The target is UPF0758 protein ABO_0214 (MPN domain) from Alcanivorax borkumensis.

Target sequence: PLDNPDKAGQLLTAQLRGLPFEVFACLFLDNKHRLIAFEKLFQGTIDAAAVYPREVVRRAMEHNAAAVILAHNHPSGVAEPSQSDHAITRRLVEALGLVEVRVLDHLVIGDGGWVSLASRGAV

Starting minibinder sequence: MSDRRARRLAEQKRRVIEALERLKRRAAEEGDEDLYDVLEELIERMRRTPNEALVERIFRFYDKAERAR

Here is the predicted structure of the unmutated complex.
């Protein structure tokens, strides 16, 4: 189960660090927070217009997910969340909330580690 | 399995879709294109899904919201 935030961060860092472009990914989880699937959903410059809530919801429903952890990397290596990252998070919380899929966190992956939006009260 | 289960599933879907359609109309009135697109996807998926447990979970979510109004 991914009930330890460090487990999710370690997994996502291993998958996303060092990439030369932004990738937005999701961990889809069951009702006991066990990993159902990891998917890289969008790539290229990631801003509010590049992340499509419809697609995230579609994949969550297809996996019958009860919860998700969102993630993306910054090719700069700097894990500090932008205002766009906060906006994307709010839109996805709203969209996934329509079908009772809980967003547990959004992790921003950099070279030296990650930042958890949940730990900052943003999720 | 039984006609009773099939009728229950169909009724639960109908109730969920009605709720989602109301939300979609409000999203259209507010110009919220992202929410509108999400709601369209959800309605289509509810129509097609054979997953009884999924439908019941979403039905209970919306039924609870209806009773709280």
């Amino acid at each position: 189960p991914l009930d330890n935030p460090d487990k999710a961060g370690q997994l996502l860092t291993a998958q996303l660090r060092g990439l030369p472009f932004e990738v937005f990914a999701c961990l889809f989880l069951d009702n006991k927070h066990r990993l159902i699937a990891f998917e890289k959903l969008f790539q290229g410059t990631i801003d509010a217009a590049a992340v499509y809530p419809r697609e995230v919801v579609r994949r969550a429903m297809e996996h019958n997910a009860a919860a998700v952890i969102l993630a993306h990397n910054h090719p700069s290596g700097v894990a500090e969340p932008s205002q766009s990252d906060h906006a994307i998070t709010r839109r996805l919380v709203e969209a996934l909330g329509l079908v009772e899929v809980r967003v547990l966190d959004h992790l921003v992956i950099g070279d030296g580690g990650w930042v958890s939006l949940a730990s900052r009260g943003a999720v | 399995m039984s006609d009773r289960r099939a009728r229950r599933l169909a009724e639960q879907k109908r109730r969920v879709i009605e709720a989602l359609e109301r939300l979609k109309r409000r999203a259209a009135e507010e110009g919220d294109e992202d929410l509108y697109d999400v709601l369209e996807e959800l309605i289509e998926r509810m129509r097609r899904t054979p997953n009884e447990a999924l439908v019941e979970r979403i039905f209970r979510f919306y039924d609870k919201a209806e009773r709280a109004r």

All structures and effects on binding are computed rather than measured, with each outcome resting on how a structure prediction model scores the interface.

## Step 1: positions 37, 45, 51 and 54

The binder takes four swaps: D to Q at position 37, R to E at 45, N to L at 51 and L to Y at 54. The variant is far inferior by the score. Originally, binder D37 rests against target R54, binder R45 and L54 lie on target M61, and loop residue N51 has no lasting partner. The variant cannot be placed reliably, so the responsible swap is unknown.

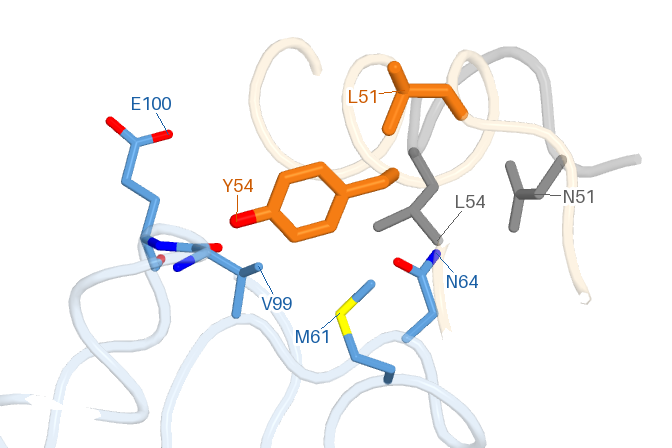
L to Y at 54 and N to L at 51, overlaid on the earlier pose near target M61, N64, V99 and E100, with old side chains gray, new ones orange and target residues blue. These views use one predicted model apiece and draw its polar contacts as dashes; only those that persist from model to model count as bonds in the text.

## Step 2: positions 41, 45, 46 and 54

Swapping E to G at position 41, R to T at 45, M to H at 46 and L to Y at 54 also gives a far inferior score. Binder E41 had lain against target R54 and R58, while M46 only grazed target M61. Glycine removes a contacting side chain and tends to destabilize helices, which may contribute, but no dependable pose is available to check.

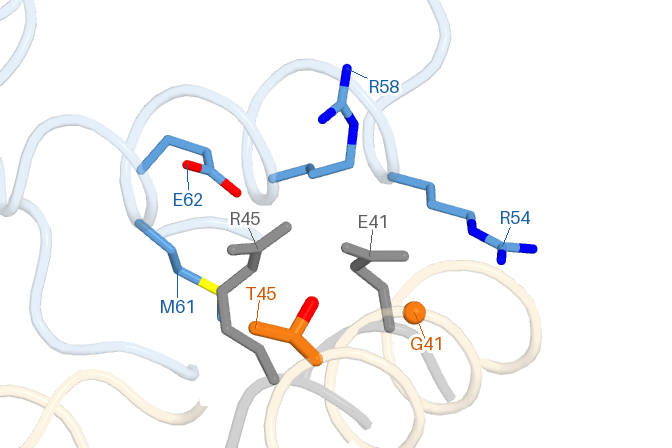
R to T at 45 and E to G at 41, with target R54, R58, M61 and E62.

## Step 3: positions 45 and 58

With R to L at position 45 and I to Y at 58, the design scores as far inferior to the incumbent. Leucine removes a positive charge close to target R58, and tyrosine enlarges a helix 3 side chain that meets target M61 and V99. The model finds no convincing placement, and the old contacts do not explain why.

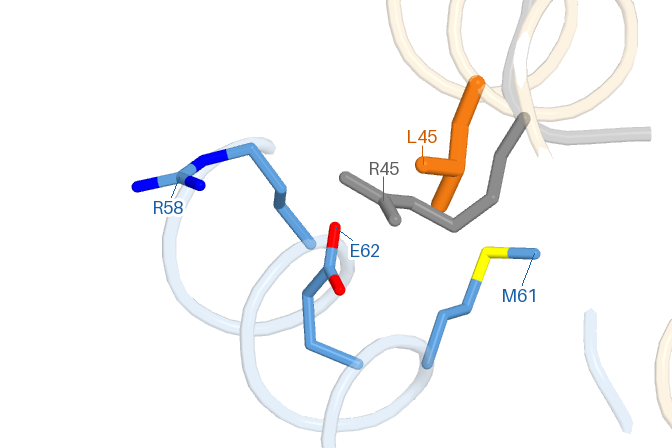
R to L at 45, with target R58, M61 and E62.

## Step 4: positions 34 and 45

Pairing D to L at position 34 with R to L at 45 is superior by the score, and both swaps enter the incumbent. Binder D34 had touched target P53 and formed a salt bridge with R91, whereas L34 lies against target E94, A95 and L98. Binder L45 keeps the contact with target M61 without the repulsion from R58.

Elsewhere, binder R48 gains a salt bridge to target E62, although it also approaches R58, and binder R57 gains a hydrogen bond to target N64. Leucine plausibly suits both swapped sites because each faces nonpolar surface, but step 3 shows that L45 does not guarantee a gain.

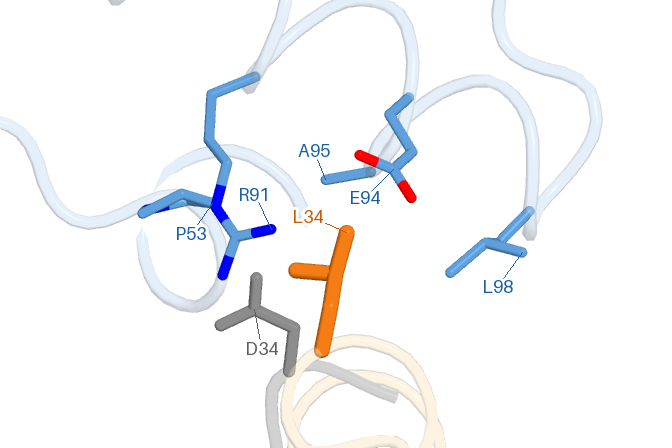
D to L at 34, with the old binder overlaid on the new pose beside target P53, R91, E94, A95 and L98.

## Step 5: positions 37 and 57

The next swaps, D to E at position 37 and R to Q at 57, leave the design far inferior by the score and without a reliable pose. In the incumbent, binder D37 forms a salt bridge with target R54, and binder R57 hydrogen-bonds to target N64 and the backbone of A65. Glutamate retains the acid's charge, so the shorter, neutral glutamine is the likelier cause, though it is not tested alone.

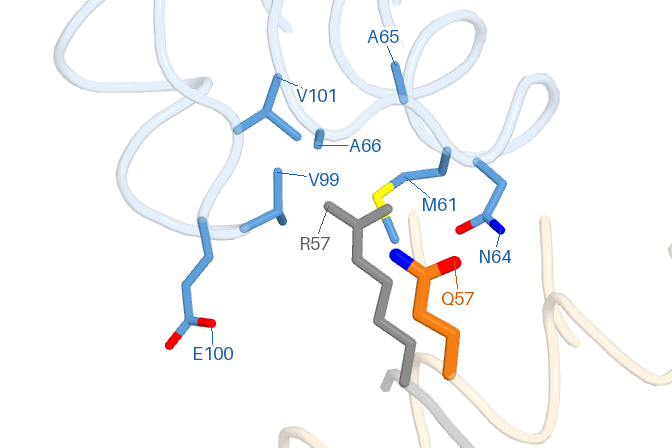
R to Q at 57, with target residues including N64, A65 and E100.

## Step 6: positions 33 and 42

Changing E to T at position 33 and L to V at 42 proves inferior by the score. Neither residue at 33 engages the target steadily. Binder L42 reaches target M61 and V99, but the shorter valine reaches only M61. Binder L34 also loses target L98, while V38 gains target A95. Thinner nonpolar coverage may explain the decline, as may two new β-branched residues in helix 2.

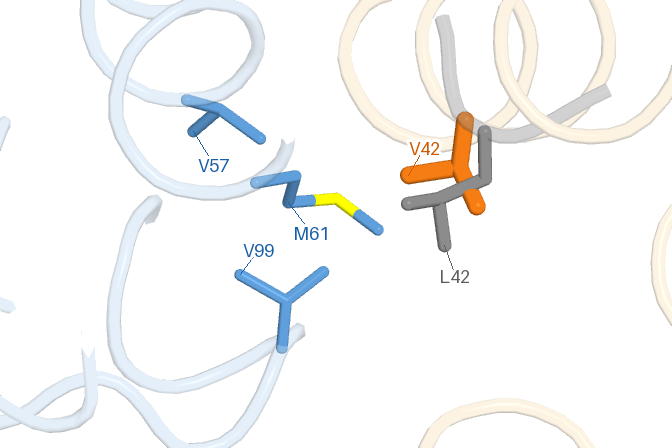
L to V at 42, with target V57, M61 and V99.

## Step 7: positions 35, 37, 38 and 42

Here the swaps are L to I at position 35, D to F at 37, V to F at 38 and L to A at 42. By the score, the result is far inferior. Binder L35, V38 and L42 had together covered target V57, M61, L98 and V99. Reshaping this nonpolar face while removing the salt bridge at 37 may spoil the fit, although no trustworthy pose confirms it.

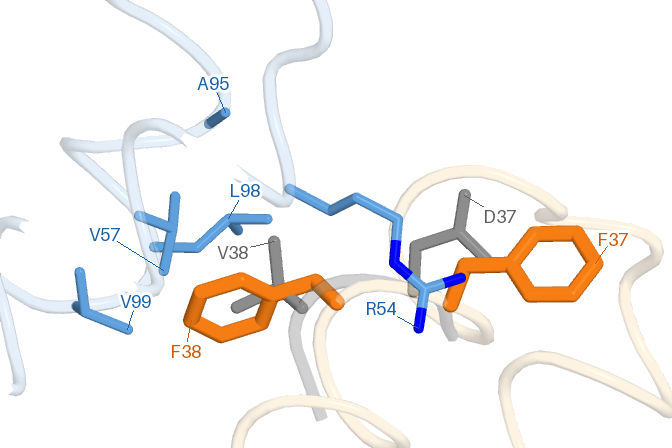
V to F at 38 and D to F at 37, overlaid on the earlier pose near target R54, V57, A95, L98 and V99.

## Step 8: positions 48, 58, 61 and 64

A variant with R to W at position 48, I to Y at 58, F to I at 61 and K to N at 64 scores as far inferior. Binder Y58 settles against target M61 and V99, where isoleucine had only brushed M61. However, binder W48 and N64 lose the salt bridges to target E62 and E100, respectively, and binder I61 keeps target E100 but loses L98. Binder L34 loses that leucine too. These losses apparently outweigh the tyrosine's added contact.

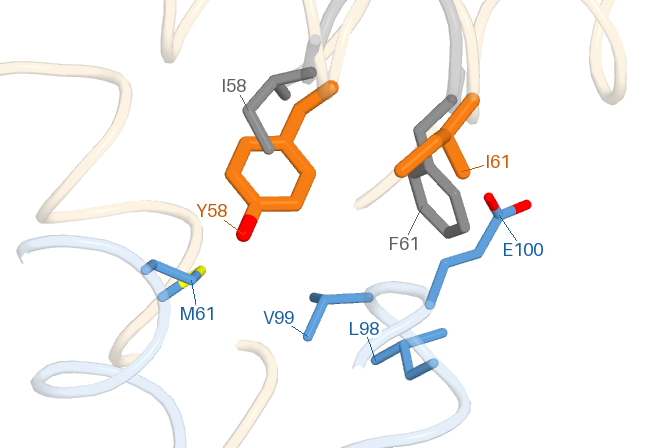
F to I at 61 and I to Y at 58, with target M61, L98, V99 and E100.

## Step 9: positions 34, 41, 42 and 58

Swapping L to M at position 34, E to D at 41, L to Q at 42 and I to A at 58 yields a far inferior score and no credible placement. Glutamine puts a polar group where binder L42 met target M61 and V99, and aspartate shortens the acid that paired with target R54. Either could be costly, but neither is separated from the changes at 34 and 58.

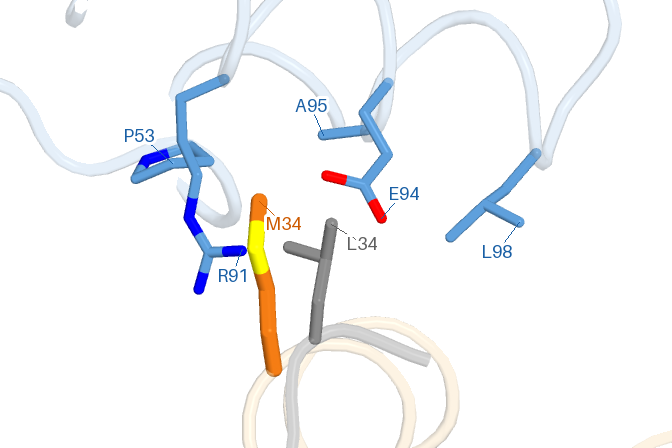
L to M at 34, overlaid on the earlier pose near target P53, R91, E94, A95 and L98.

## Step 10: positions 35, 38, 41 and 58

The combination of L to Y at position 35, V to F at 38, E to Y at 41 and I to V at 58 is far inferior by the score. Binder Y35 extends from target L98 to E94 and A95, and F38 adds target P53, R54 and A95 to valine's contacts. Binder Y41 gives up the salt bridge to target R54, and V58 makes only glancing contact.

The pose shifts, moving binder L34 from target E94, A95 and L98 onto A49 and Y52. The three rings may be too bulky for the original placement, so broader contact need not mean a better fit.

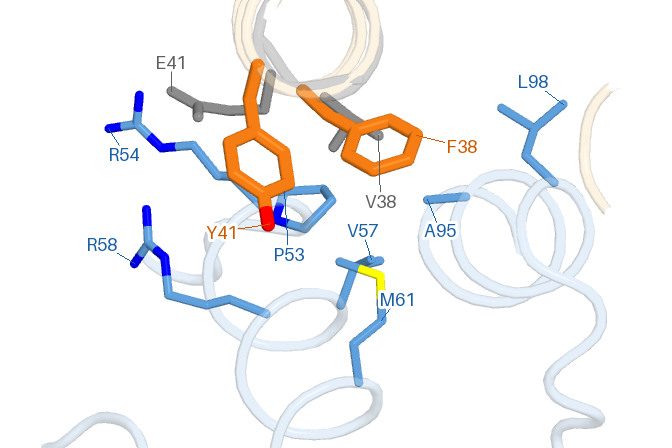
V to F at 38 and E to Y at 41, with the old binder overlaid on the new pose near target residues including R54, V57, M61 and L98.

## Step 11: positions 53 and 57

With A to L at position 53 and R to Q at 57, the score is far inferior. Binder A53 had scarcely met target N64, and the variant has no dependable pose. Sharing the glutamine with step 5 strengthens the inference that binder R57's hydrogen bonds matter.

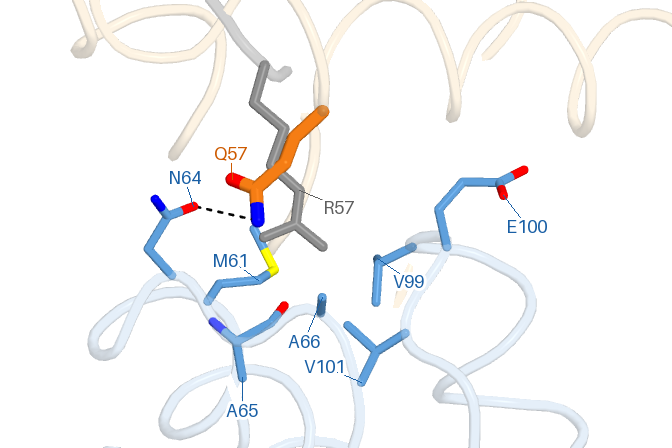
R to Q at 57, with target residues including N64, A65 and V99.

## Step 12: positions 37, 41, 57 and 64

The binder receives D to Q at position 37, E to D at 41, R to L at 57 and K to H at 64, and emerges far inferior by the score. Leucine's side chain cannot hydrogen-bond to target N64 or A65, and the other swaps alter residues that form salt bridges with target R54 and E100. With no reliable pose, their effects cannot be separated.

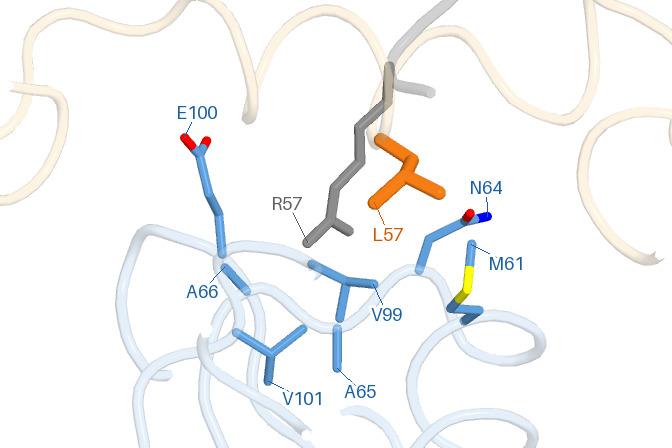
R to L at 57, with target residues including N64, A65 and E100.

## Step 13: positions 35, 42, 58 and 64

Swapping L to K at position 35, L to V at 42, I to Y at 58 and K to R at 64 is far superior by the score, and all four are carried forward. Binder K35 still lies against target L98, presumably through its hydrocarbon stem. Binder V42 again gives up target V99, but Y58 now covers both M61 and V99 and hydrogen-bonds to the V99 backbone.

Binder E41 gains a salt bridge to target R58. The gain comes despite binder R64 losing lysine's bridge to target E100, D37 losing its bridge to target R54, and L34 leaving target A95 and L98.

Valine may make room for tyrosine, which in turn replaces its lost contact. That would fit the poor results for V42 without Y58 in step 6 and for Y58 beside L42 in steps 3 and 8, but no variant isolates the pair.

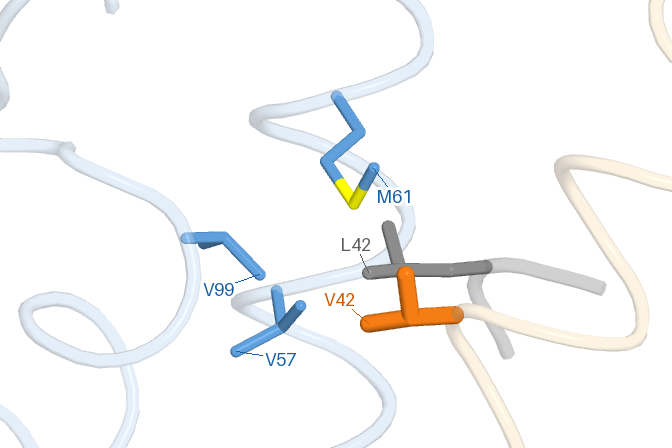
L to V at 42, with target V57, M61 and V99.

## Step 14: positions 37 and 56

Changing D to E at position 37 and E to A at 56 leaves the score essentially level, and the incumbent stays. Either acid at 37 only skims target R54, and position 56 has no steady partner. This tolerance again points to position 57 as the problem in step 5, although the surrounding sequence now differs.

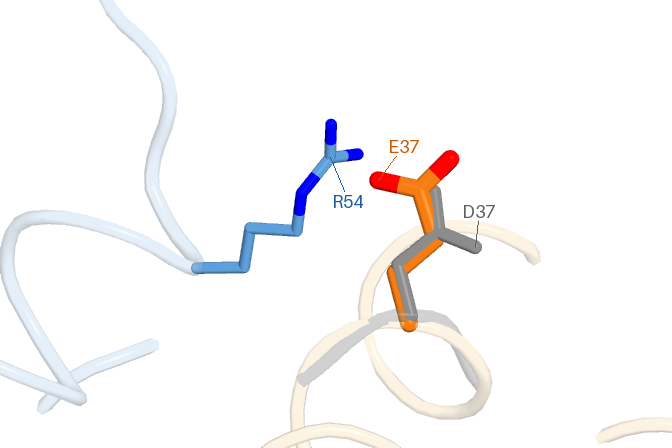
D to E at 37, with target R54.

## Step 15: positions 6 and 50

A to R at position 6 and P to E at 50 make little difference to the score, and neither is kept. These binder sites, in helix 1 and a loop, make no sustained target contact before or after, which probably explains their tolerance.

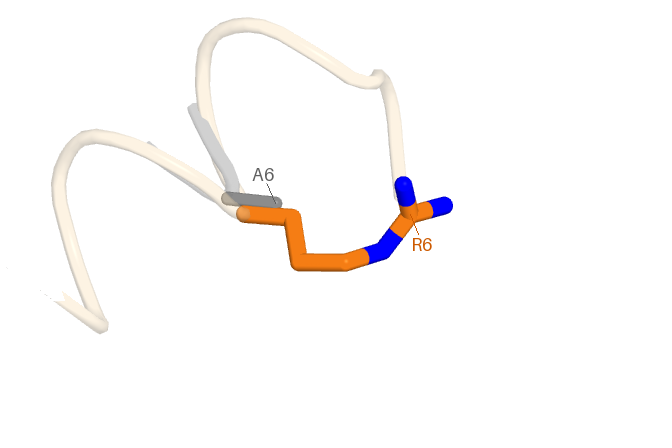
A to R at 6, with no target residue close enough to be drawn.

## Step 16: positions 58 and 61

The variant with Y to F at position 58 and F to V at 61 is inferior by the score. Binder F58 still lies on target M61 and V99 but lacks the hydroxyl for the backbone hydrogen bond, while the smaller V61 still meets target E100. Among other changes, binder V42 loses target M61, and binder R57 loses its salt bridge to target E100 while gaining a hydrogen bond to the V99 backbone. The missing hydroxyl is a plausible cause, though valine may also contribute.

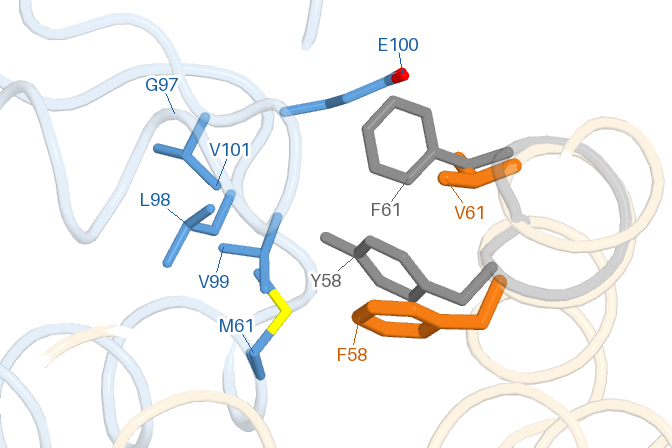
Y to F at 58 and F to V at 61, with target residues including M61, V99 and E100.

## What the predictions favor

The best design is the incumbent from step 13, which carries the swaps of step 4 as well. It is far superior to the start by the score, and its interface is predicted with confidence.

Final sequence: MSDRRARRLAEQKRRVIEALERLKRRAAEEGDELKYDVLEEVIELMRRTPNEALVERYFRFYDRAERAR

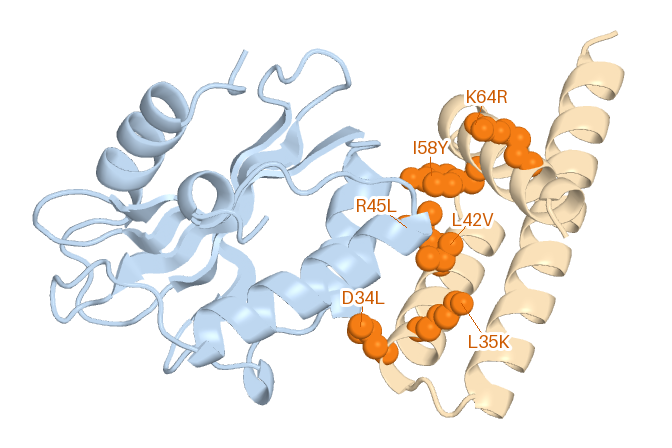
The final complex, with the target pale blue, the binder pale orange and side chains that differ from the start as orange spheres.

The predictions favor a binder that covers target V57, M61, A95, L98 and V99 with nonpolar side chains of matched size. On helix 2, this means valines at 38 and 42 and leucine at 45, with L34 against target P53, R91 and E94 and the stem of K35 against L98. Complementary charges border the patch, pairing binder E41 with target R58 and binder R48 with target E62.

On helix 3, the favored arrangement has binder L54 and Y58 on target M61 and binder F61 against target E100. Binder Y58 and Y62 hydrogen-bond to the backbone of target V99 and L98, respectively, while binder R57 engages target N64, A65 and E100.

The predictions argue against replacing binder R57, crowding helix 2 with aromatic rings, trimming positions 58 and 61 together, or placing a polar residue at 42, although each was tested only in combination with other swaps. Above all, positions 42 and 58 appear best chosen together, with a small nonpolar side chain accompanying the tyrosine.